# Redesigning a minibinder against a HEPN domain protein

The binder covered a mostly helical surface on a HEPN domain-containing protein from Candidatus Gottesmanbacteria bacterium. Leucine, methionine and tyrosine side chains lay among polar ones there, with charged residues toward either end.

Target sequence: MNTYIALSSLAMDLDRVSIGLYRKSYKMADRFAEEALKRRREIDGKKVKPYIVKLLGDMERSLKSADNDRKAEDTLMYSTLFQNAALAIK

Starting minibinder, 92 residues: MKTEELIEILDEAIEAAEELGGEAALYNFRDLKLSLINGSGPSERVVKYYLEAFLGYIDDDDDDDDDDDEAREKARKVAEKYIKKLEKSLKQ

Folding the sequences together gives this model.
Amino acid sequence: MNTYIALSSLAMDLDRVSIGLYRKSYKMADRFAEEALKRRREIDGKKVKPYIVKLLGDMERSLKSADNDRKAEDTLMYSTLFQNAALAIK
Amino acid sequence: MKTEELIEILDEAIEAAEELGGEAALYNFRDLKLSLINGSGPSERVVKYYLEAFLGYIDDDDDDDDDDDEAREKARKVAEKYIKKLEKSLKQ
């Protein structure tokens, strides 16, 4: 998968996680968190800058957190930052 | 830390991003500042992450274009300074 497409898809999945958590739609949030982790596995760490690799790891830890309020805020942040990274590649 | 301190951090980050020409970072920092003014976040942790991303952008733009060296160095100092300050605040 193209790195731009993978990062953009990840950003979209994370936006959905954030929306789901803010709406207390936890099944939606869990579904898109699972999709985000699949997209993360498609990203080759050698094709992105080191700060993005760190961000990807922190995002994985965040998705496993039980703190839904913090997770809702952080997934929106990760979504924005990964979208910025995708646009910088293209 | 107080909201007013976070706004001051973001004001310095905005200035640095403007001088460097970092359009994505500039847009993000302005949005964060507006959110703070409106009382809707962000947390210190989120501000720290945006500063870390900005530092990554500065390092990514590591060509030897002399025209931007002063702006790049200022932006690096701003980002590093406030990342450390936020790290200390978050550990308390």

All structures and binding effects here were computed from modelled interfaces, not measured. Each candidate was built on the reference, meaning the best design up to that point, and ranked against it for predicted binding.

## The charged ends and the nonpolar middle

The first candidate carried D60Q in the binder's helix 3, where the aspartate had formed a salt bridge with target K49. It ranked level with the reference, which stayed in place. Glutamine still leaned on K49 without the charge pairing, so that salt bridge seemed dispensable.

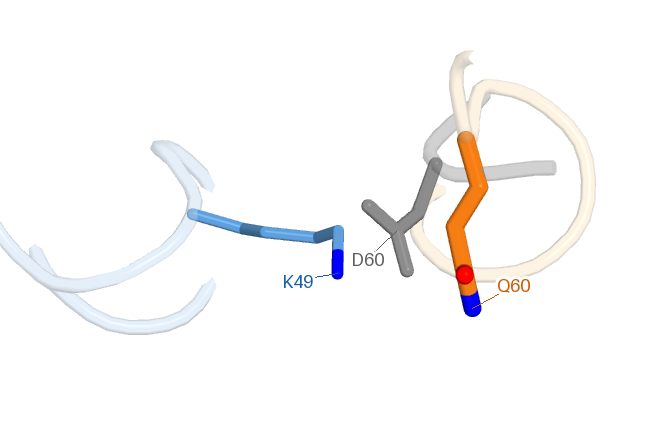
D60Q beside target K49, with the old side chain in gray, the new one in orange and target residues in blue. Only one of the repeated predictions is pictured each time, with dashes for its possible hydrogen bonds; the text counts only contacts that most of the models share.

Next came S43A, R45M and G56A together. Binder S43, in the loop before helix 3, had hydrogen bonded to target E73 through both side chain and backbone. In helix 3, R45 had paired with target D74 while lying against the like-charged R70, and G56 had grazed target Y51. The candidate ranked far lower, and could not be placed on the target with confidence. Removing a hydroxyl and a positive charge beside an acidic patch was a plausible cause, though G56A could have contributed.

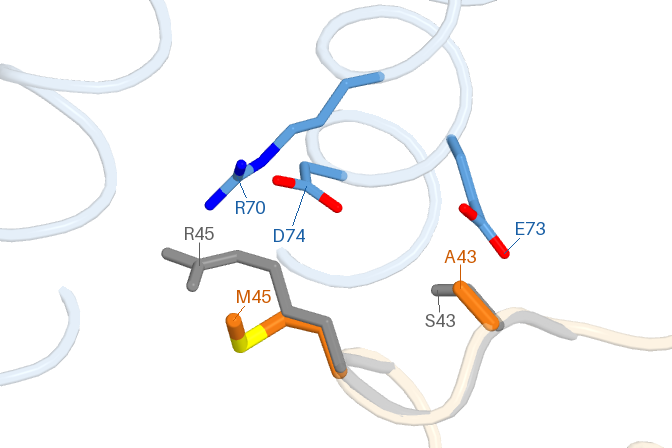
R45M and S43A laid onto the reference pose, near target R70, E73 and D74.

Another candidate combined S43G with Y49E and Y50R in helix 3. The serine had bonded to target E73. Binder Y49 had rested on target L55, D58 and M77 and hydrogen bonded to D58 and Y78, while Y50 had covered target M77, T80 and L81. This set ranked far below the reference, with no reliable binding mode. Putting charges against a largely nonpolar patch may have been costly, but the replacements could not be separated.

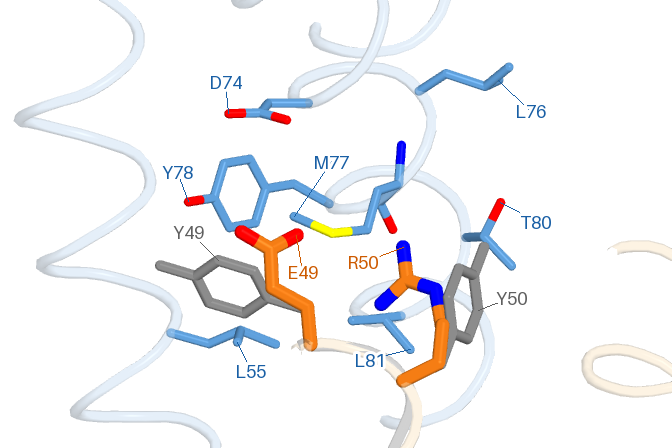
Y50R and Y49E laid onto the reference pose, with target L55, D74, L76, M77, Y78, T80 and L81.

G41K changed a binder loop glycine that had no lasting contact with the target. The candidate ranked far higher and became the reference. The lysine made no lasting contact either, but the interface shifted. Binder Y27 reached target N84 and L87, and N28 reached L81, while Y50 lost T80 and A53 lost L81. Replacing a flexible glycine may have altered how the helices sat, although the contacts did not explain so large a gain.

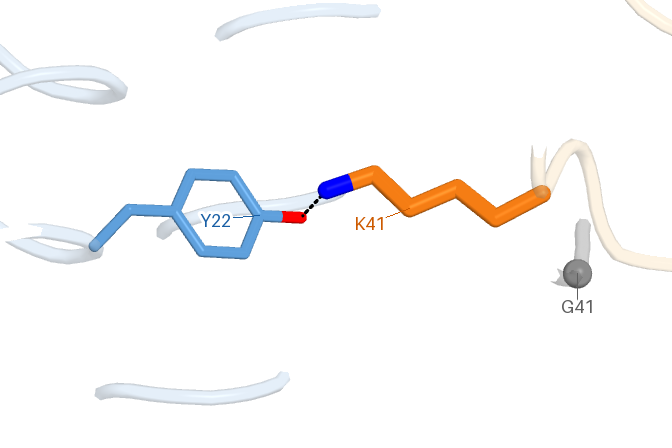
G41K, with target Y22.

Y49E was then tried alone. By now the binder tyrosine lay across target L55, D58, M77, Y78 and L81, with a hydrogen bond to D58. The ranking hardly moved, and the reference was kept. Glutamate touched only M77. Binder Y50 regained T80, while V46 lost M77 and A53 lost L55. For all its contacts, the ring appeared expendable. That cast suspicion on S43G or Y50R in the earlier combination, though the reference had changed since.

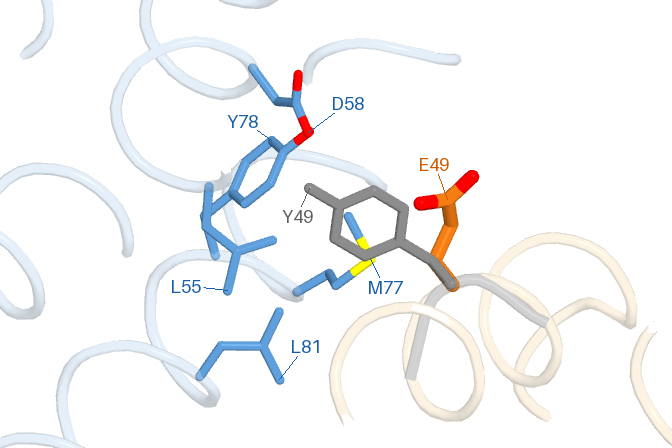
Y49E among target L55, D58, M77, Y78 and L81.

## Around target N84 and Y51

N28D altered a residue in the binder's helix 2 that had touched target L81 and N84 and hydrogen bonded to the latter. It ranked about the same and was not adopted. Aspartate kept the L81 contact and the hydrogen bond, presumably because it matches asparagine in size and can also accept a bond from the target's amide.

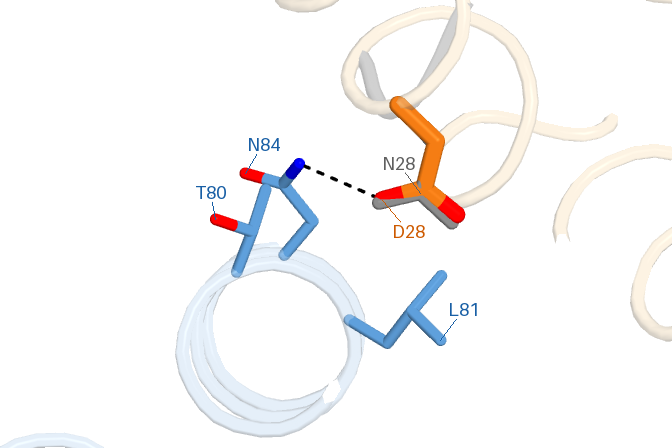
N28D near target T80, L81 and N84.

D60Y followed. In this reference, binder D60 sat against target P50 and Y51 and hydrogen bonded to the Y51 backbone. The candidate ranked lower. Tyrosine touched only Y51 and made no such bond, although binder D61 picked up target K49. A small carboxylate probably suited that backbone better than a bulky ring.

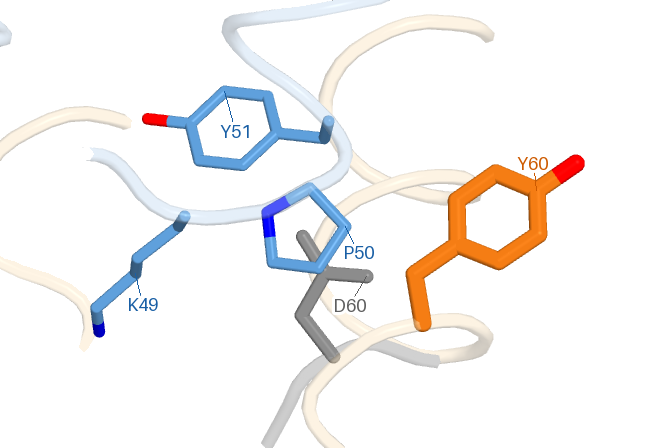
D60Y beside target K49, P50 and Y51.

A24S, K41A and Y57H were tested as a group. Binder A24 in helix 2 had brushed target Y51, N84, A85 and A88, K41 had no regular partner, and Y57 in helix 3 had lain against target K49 and Y51. The result ranked much lower. Yet serine gained a hydrogen bond to the A85 backbone, and histidine kept both neighbors while adding a bond to K49. The contacts therefore offered no explanation. Losing the previously helpful lysine was one possibility, and placing a hydroxyl in a snug spot was another.

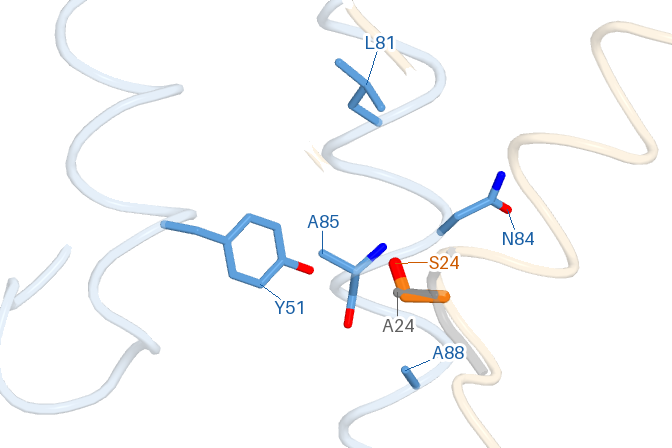
A24S among target Y51, L81, N84, A85 and A88.

With N28Y, an aromatic ring replaced the binder asparagine that had touched target L81 and bonded to N84. This candidate ranked far below the reference. Tyrosine touched both residues but lost the hydrogen bond. Binder D31 also lost its bond to N84, A53 left target L55, and Y57 left target K49. Since aspartate had been tolerated, the position seemed to need a compact hydrogen bonding group, with a ring unsettling the surrounding fit.

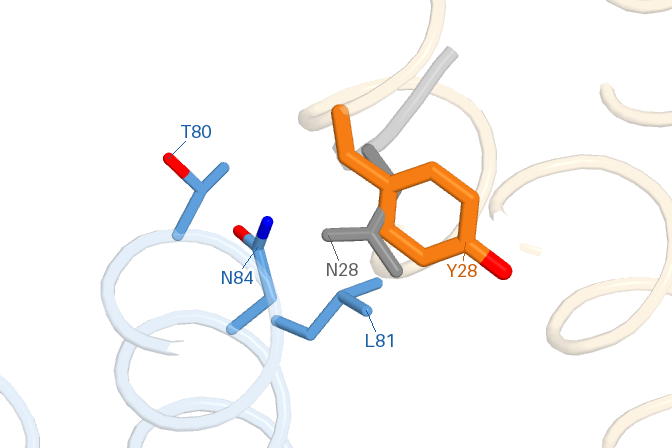
N28Y near target T80, L81 and N84.

## Along the target helix from R70 to L87, and across to Y51

The next candidate brought together Y27N and S35R in helix 2 and V46I in helix 3. Binder Y27 had rested on target N84 and L87, S35 had no consistent contact, and V46 had touched target E73 and M77. It ranked higher, and all three replacements entered the reference. Asparagine kept only N84, arginine reached target L76 and hydrogen bonded to T80, and isoleucine kept the valine's partners. Binder Y57 lost target K49. Arginine's reach or isoleucine's extra carbon may have improved the fit, but neither was tested alone.

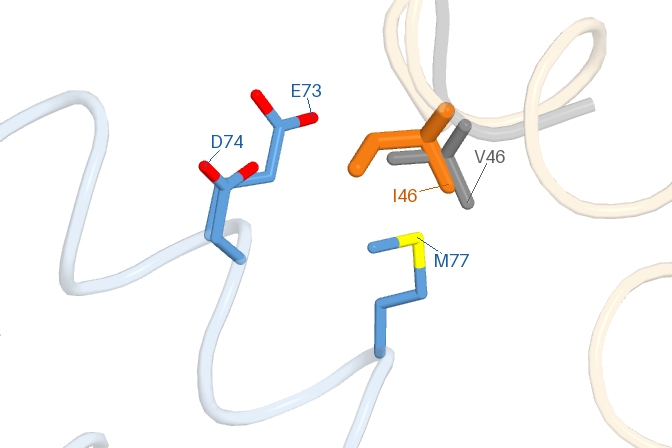
V46I beside target E73, D74 and M77.

R45A, Y57E and D60E all fell in helix 3. Binder R45 had formed salt bridges with target E73 and D74, Y57 had touched target Y51, and D60 had contacted target K49, P50 and Y51, bonding to the Y51 backbone. Together they ranked far lower. Both glutamates preserved the old contacts and binder N28 added packing against target N84, but alanine no longer reached the target. The missing salt bridges were the likeliest cause, although trading the Y57 ring for a charge could also have mattered.

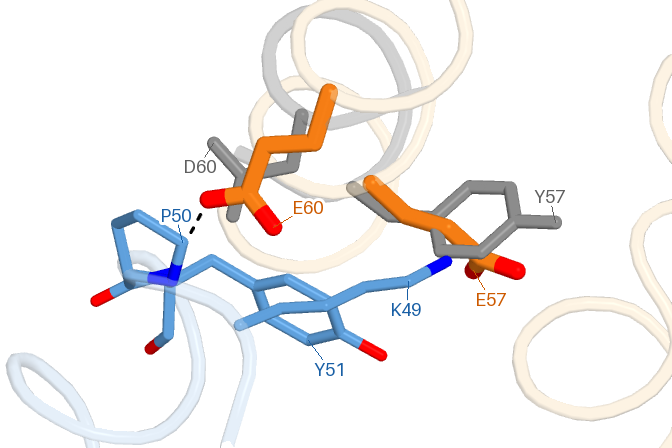
D60E and Y57E near target K49, P50 and Y51.

Then came R35Y, S43A and D60T. Each of the old binder residues had made a hydrogen bond: R35 to target T80, S43 to E73, and D60 to the Y51 backbone. The candidate ranked below the reference. All those bonds disappeared, leaving tyrosine on L76, alanine just grazing E73 and threonine on P50. Binder I46 also lost E73, while Y57 regained target K49. The lost polar contacts probably mattered, in unknown proportions.

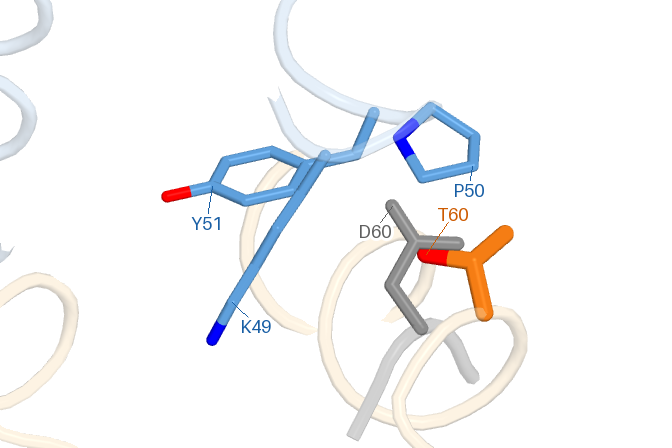
D60T near target K49, P50 and Y51.

## The binder's periphery and the central patch

N38R changed a helix 2 residue of the binder with no persistent target contact. The ranking was essentially unchanged, and so the reference stood. Arginine found no partner either, despite its length.

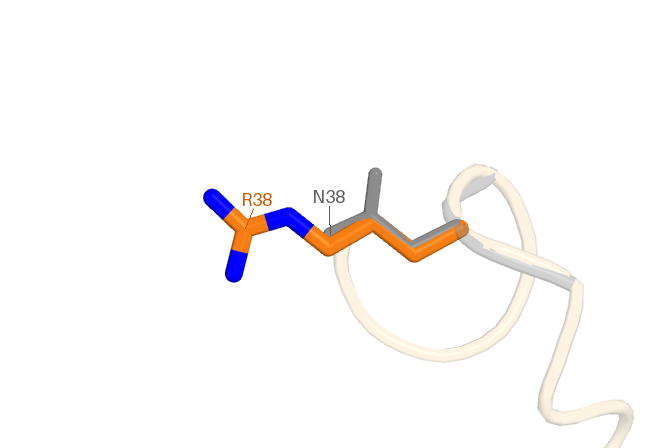
N38R, with no target residue close enough to draw.

E70R reversed a charge in the binder's helix 4, at a position that had not engaged the target. It ranked alongside the reference and was set aside. The arginine also stayed clear, so its charge probably had little to act on.

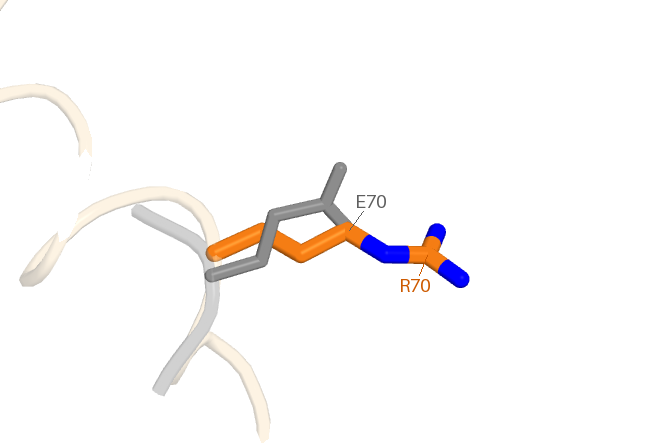
Binder replacement E70R, with no target residue within drawing range.

N28D returned with L34G in helix 2 and D64L in helix 3. Of the old binder residues, only N28 had steady contacts, touching target L81 and bonding to N84. This candidate ranked about even and was not carried forward. Aspartate again preserved both interactions, the other new residues stayed off the target, and binder R35 lost target L76 at no evident cost.

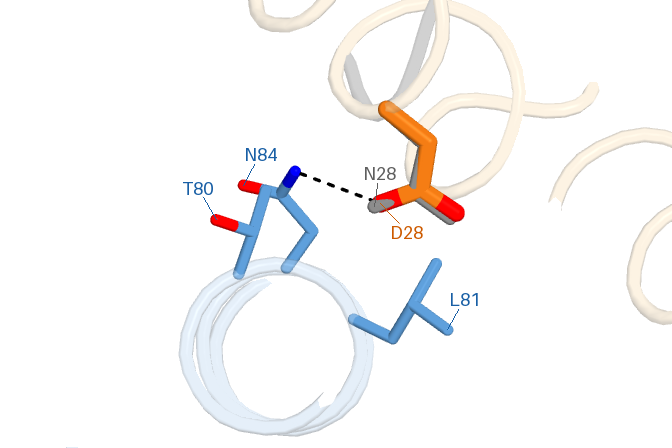
N28D with target T80, L81 and N84.

A further candidate joined N28D to A25P in helix 2 and Y49N in helix 3. Binder A25 had no regular contact, N28 had engaged target L81 and N84, and Y49 had spanned target L55, D58, M77, Y78 and L81. It ranked higher and took over as the reference. Proline stayed off the target, aspartate kept its partners, and N49 touched only M77. Binder Y50 gained target T80, while S43 lost its backbone bond to E73.

Y50 had also reached T80 with Y49E, so removing the neighboring ring may have let it settle, but that contact had brought no gain then. Proline might instead have stiffened the start of helix 2. N28D alone had been neutral, and the source of the improvement remained unresolved.

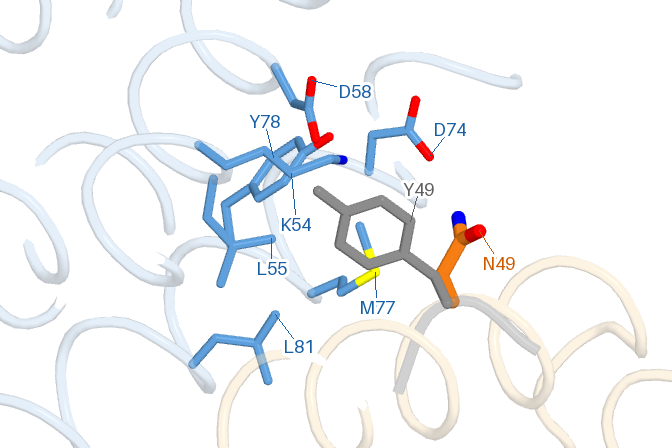
Y49N among target K54, L55, D58, D74, M77, Y78 and L81.

E19K, N38R and D63I, in the binder's helices 1, 2 and 3 respectively, replaced residues without stable target contacts. The candidate ranked neither higher nor lower, leaving the reference as it was. Only isoleucine came near the target, skimming K49, apparently too lightly to matter.

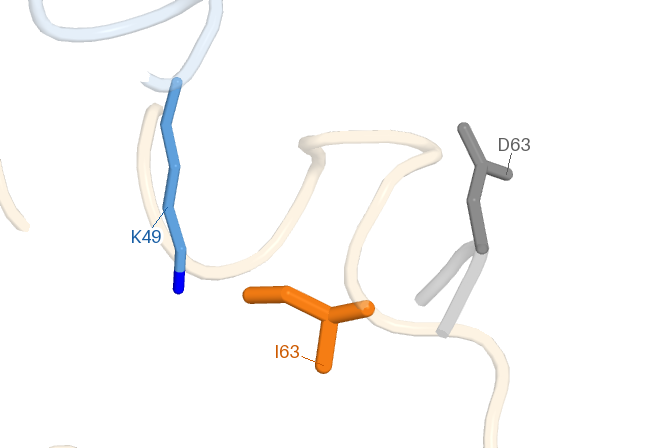
D63I near target K49.

E70R, R76K and K84A all lay in the binder's helix 4, where none of the old residues had held on to the target. This set ranked much like the reference and was not kept. The new residues made no steady contacts either, consistent with these positions lying outside the interface.

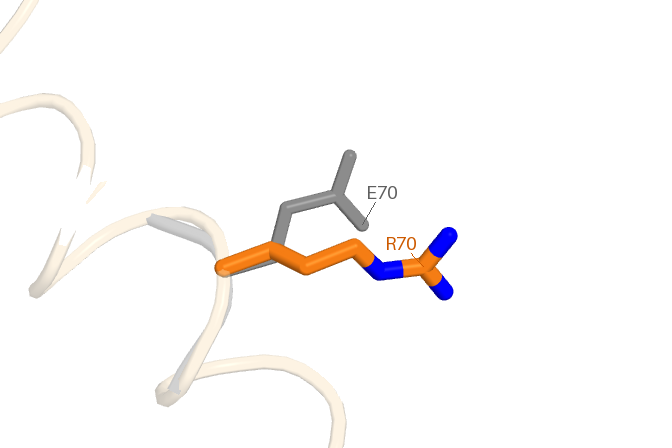
Binder replacement E70R, with no target residue near enough to show.

E23F in helix 2 was combined with I46Y and D60I in helix 3. Binder E23 had brushed target L87 and A88, I46 had sat against target E73 and M77, and D60 had touched target P50 and bonded to the Y51 backbone. The candidate ranked far lower, and its placement on the target was uncertain. A ring may have been too large where valine and isoleucine had fitted, and isoleucine at 60 had no side chain group for hydrogen bonding. Neither explanation was isolated from E23F.

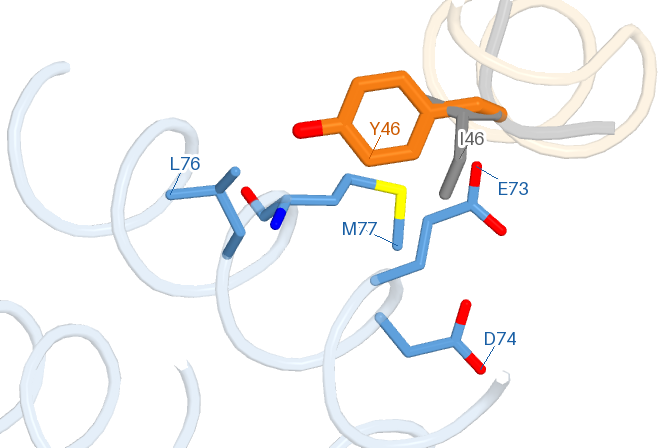
I46Y with target E73, D74, L76 and M77.

## What the target wants

The best design carried A25P, Y27N, N28D, S35R, G41K, V46I and Y49N. It ranked far higher than the start, with a confidently predicted interface.

Final sequence: MKTEELIEILDEAIEAAEELGGEAPLNDFRDLKLRLINGSKPSERIVKNYLEAFLGYIDDDDDDDDDDDEAREKARKVAEKYIKKLEKSLKQ

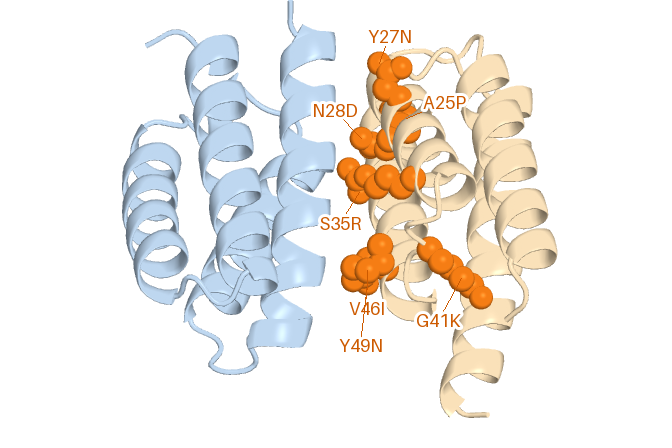
The final complex, with the target in pale blue, the binder in pale orange and side chains that differ from the start as orange spheres.

The predictions favored a nonpolar middle held by polar contacts on either side. Binder I46 and Y50 covered target M77, with Y50 extending to T80 and L81, while A53 met L55 and Y57 met Y51. A branched aliphatic side chain at 46 and an aromatic one at 50 suited this surface, though the evidence came from combined replacements. Binder position 49 did not need its ring.

Around that middle, the clearest preferences were for asparagine or aspartate at binder 28, bonding to target N84 alongside D31, and for aspartate over tyrosine at binder 60, beside the Y51 backbone. Grouped replacements also supported serine at 43 and arginine at 45 facing target E73 and D74, and arginine at 35 reaching toward target L76. Lysine at binder 41 was strongly favored over glycine despite making no steady contact.

The predictions argued against rings at binder 28 and 60 and, less certainly, against a ring at 46, a charge at 50, or removing the polar groups at 43 and 45. Changes to outlying positions such as binder 38 and those tried in helix 4 offered no predicted benefit.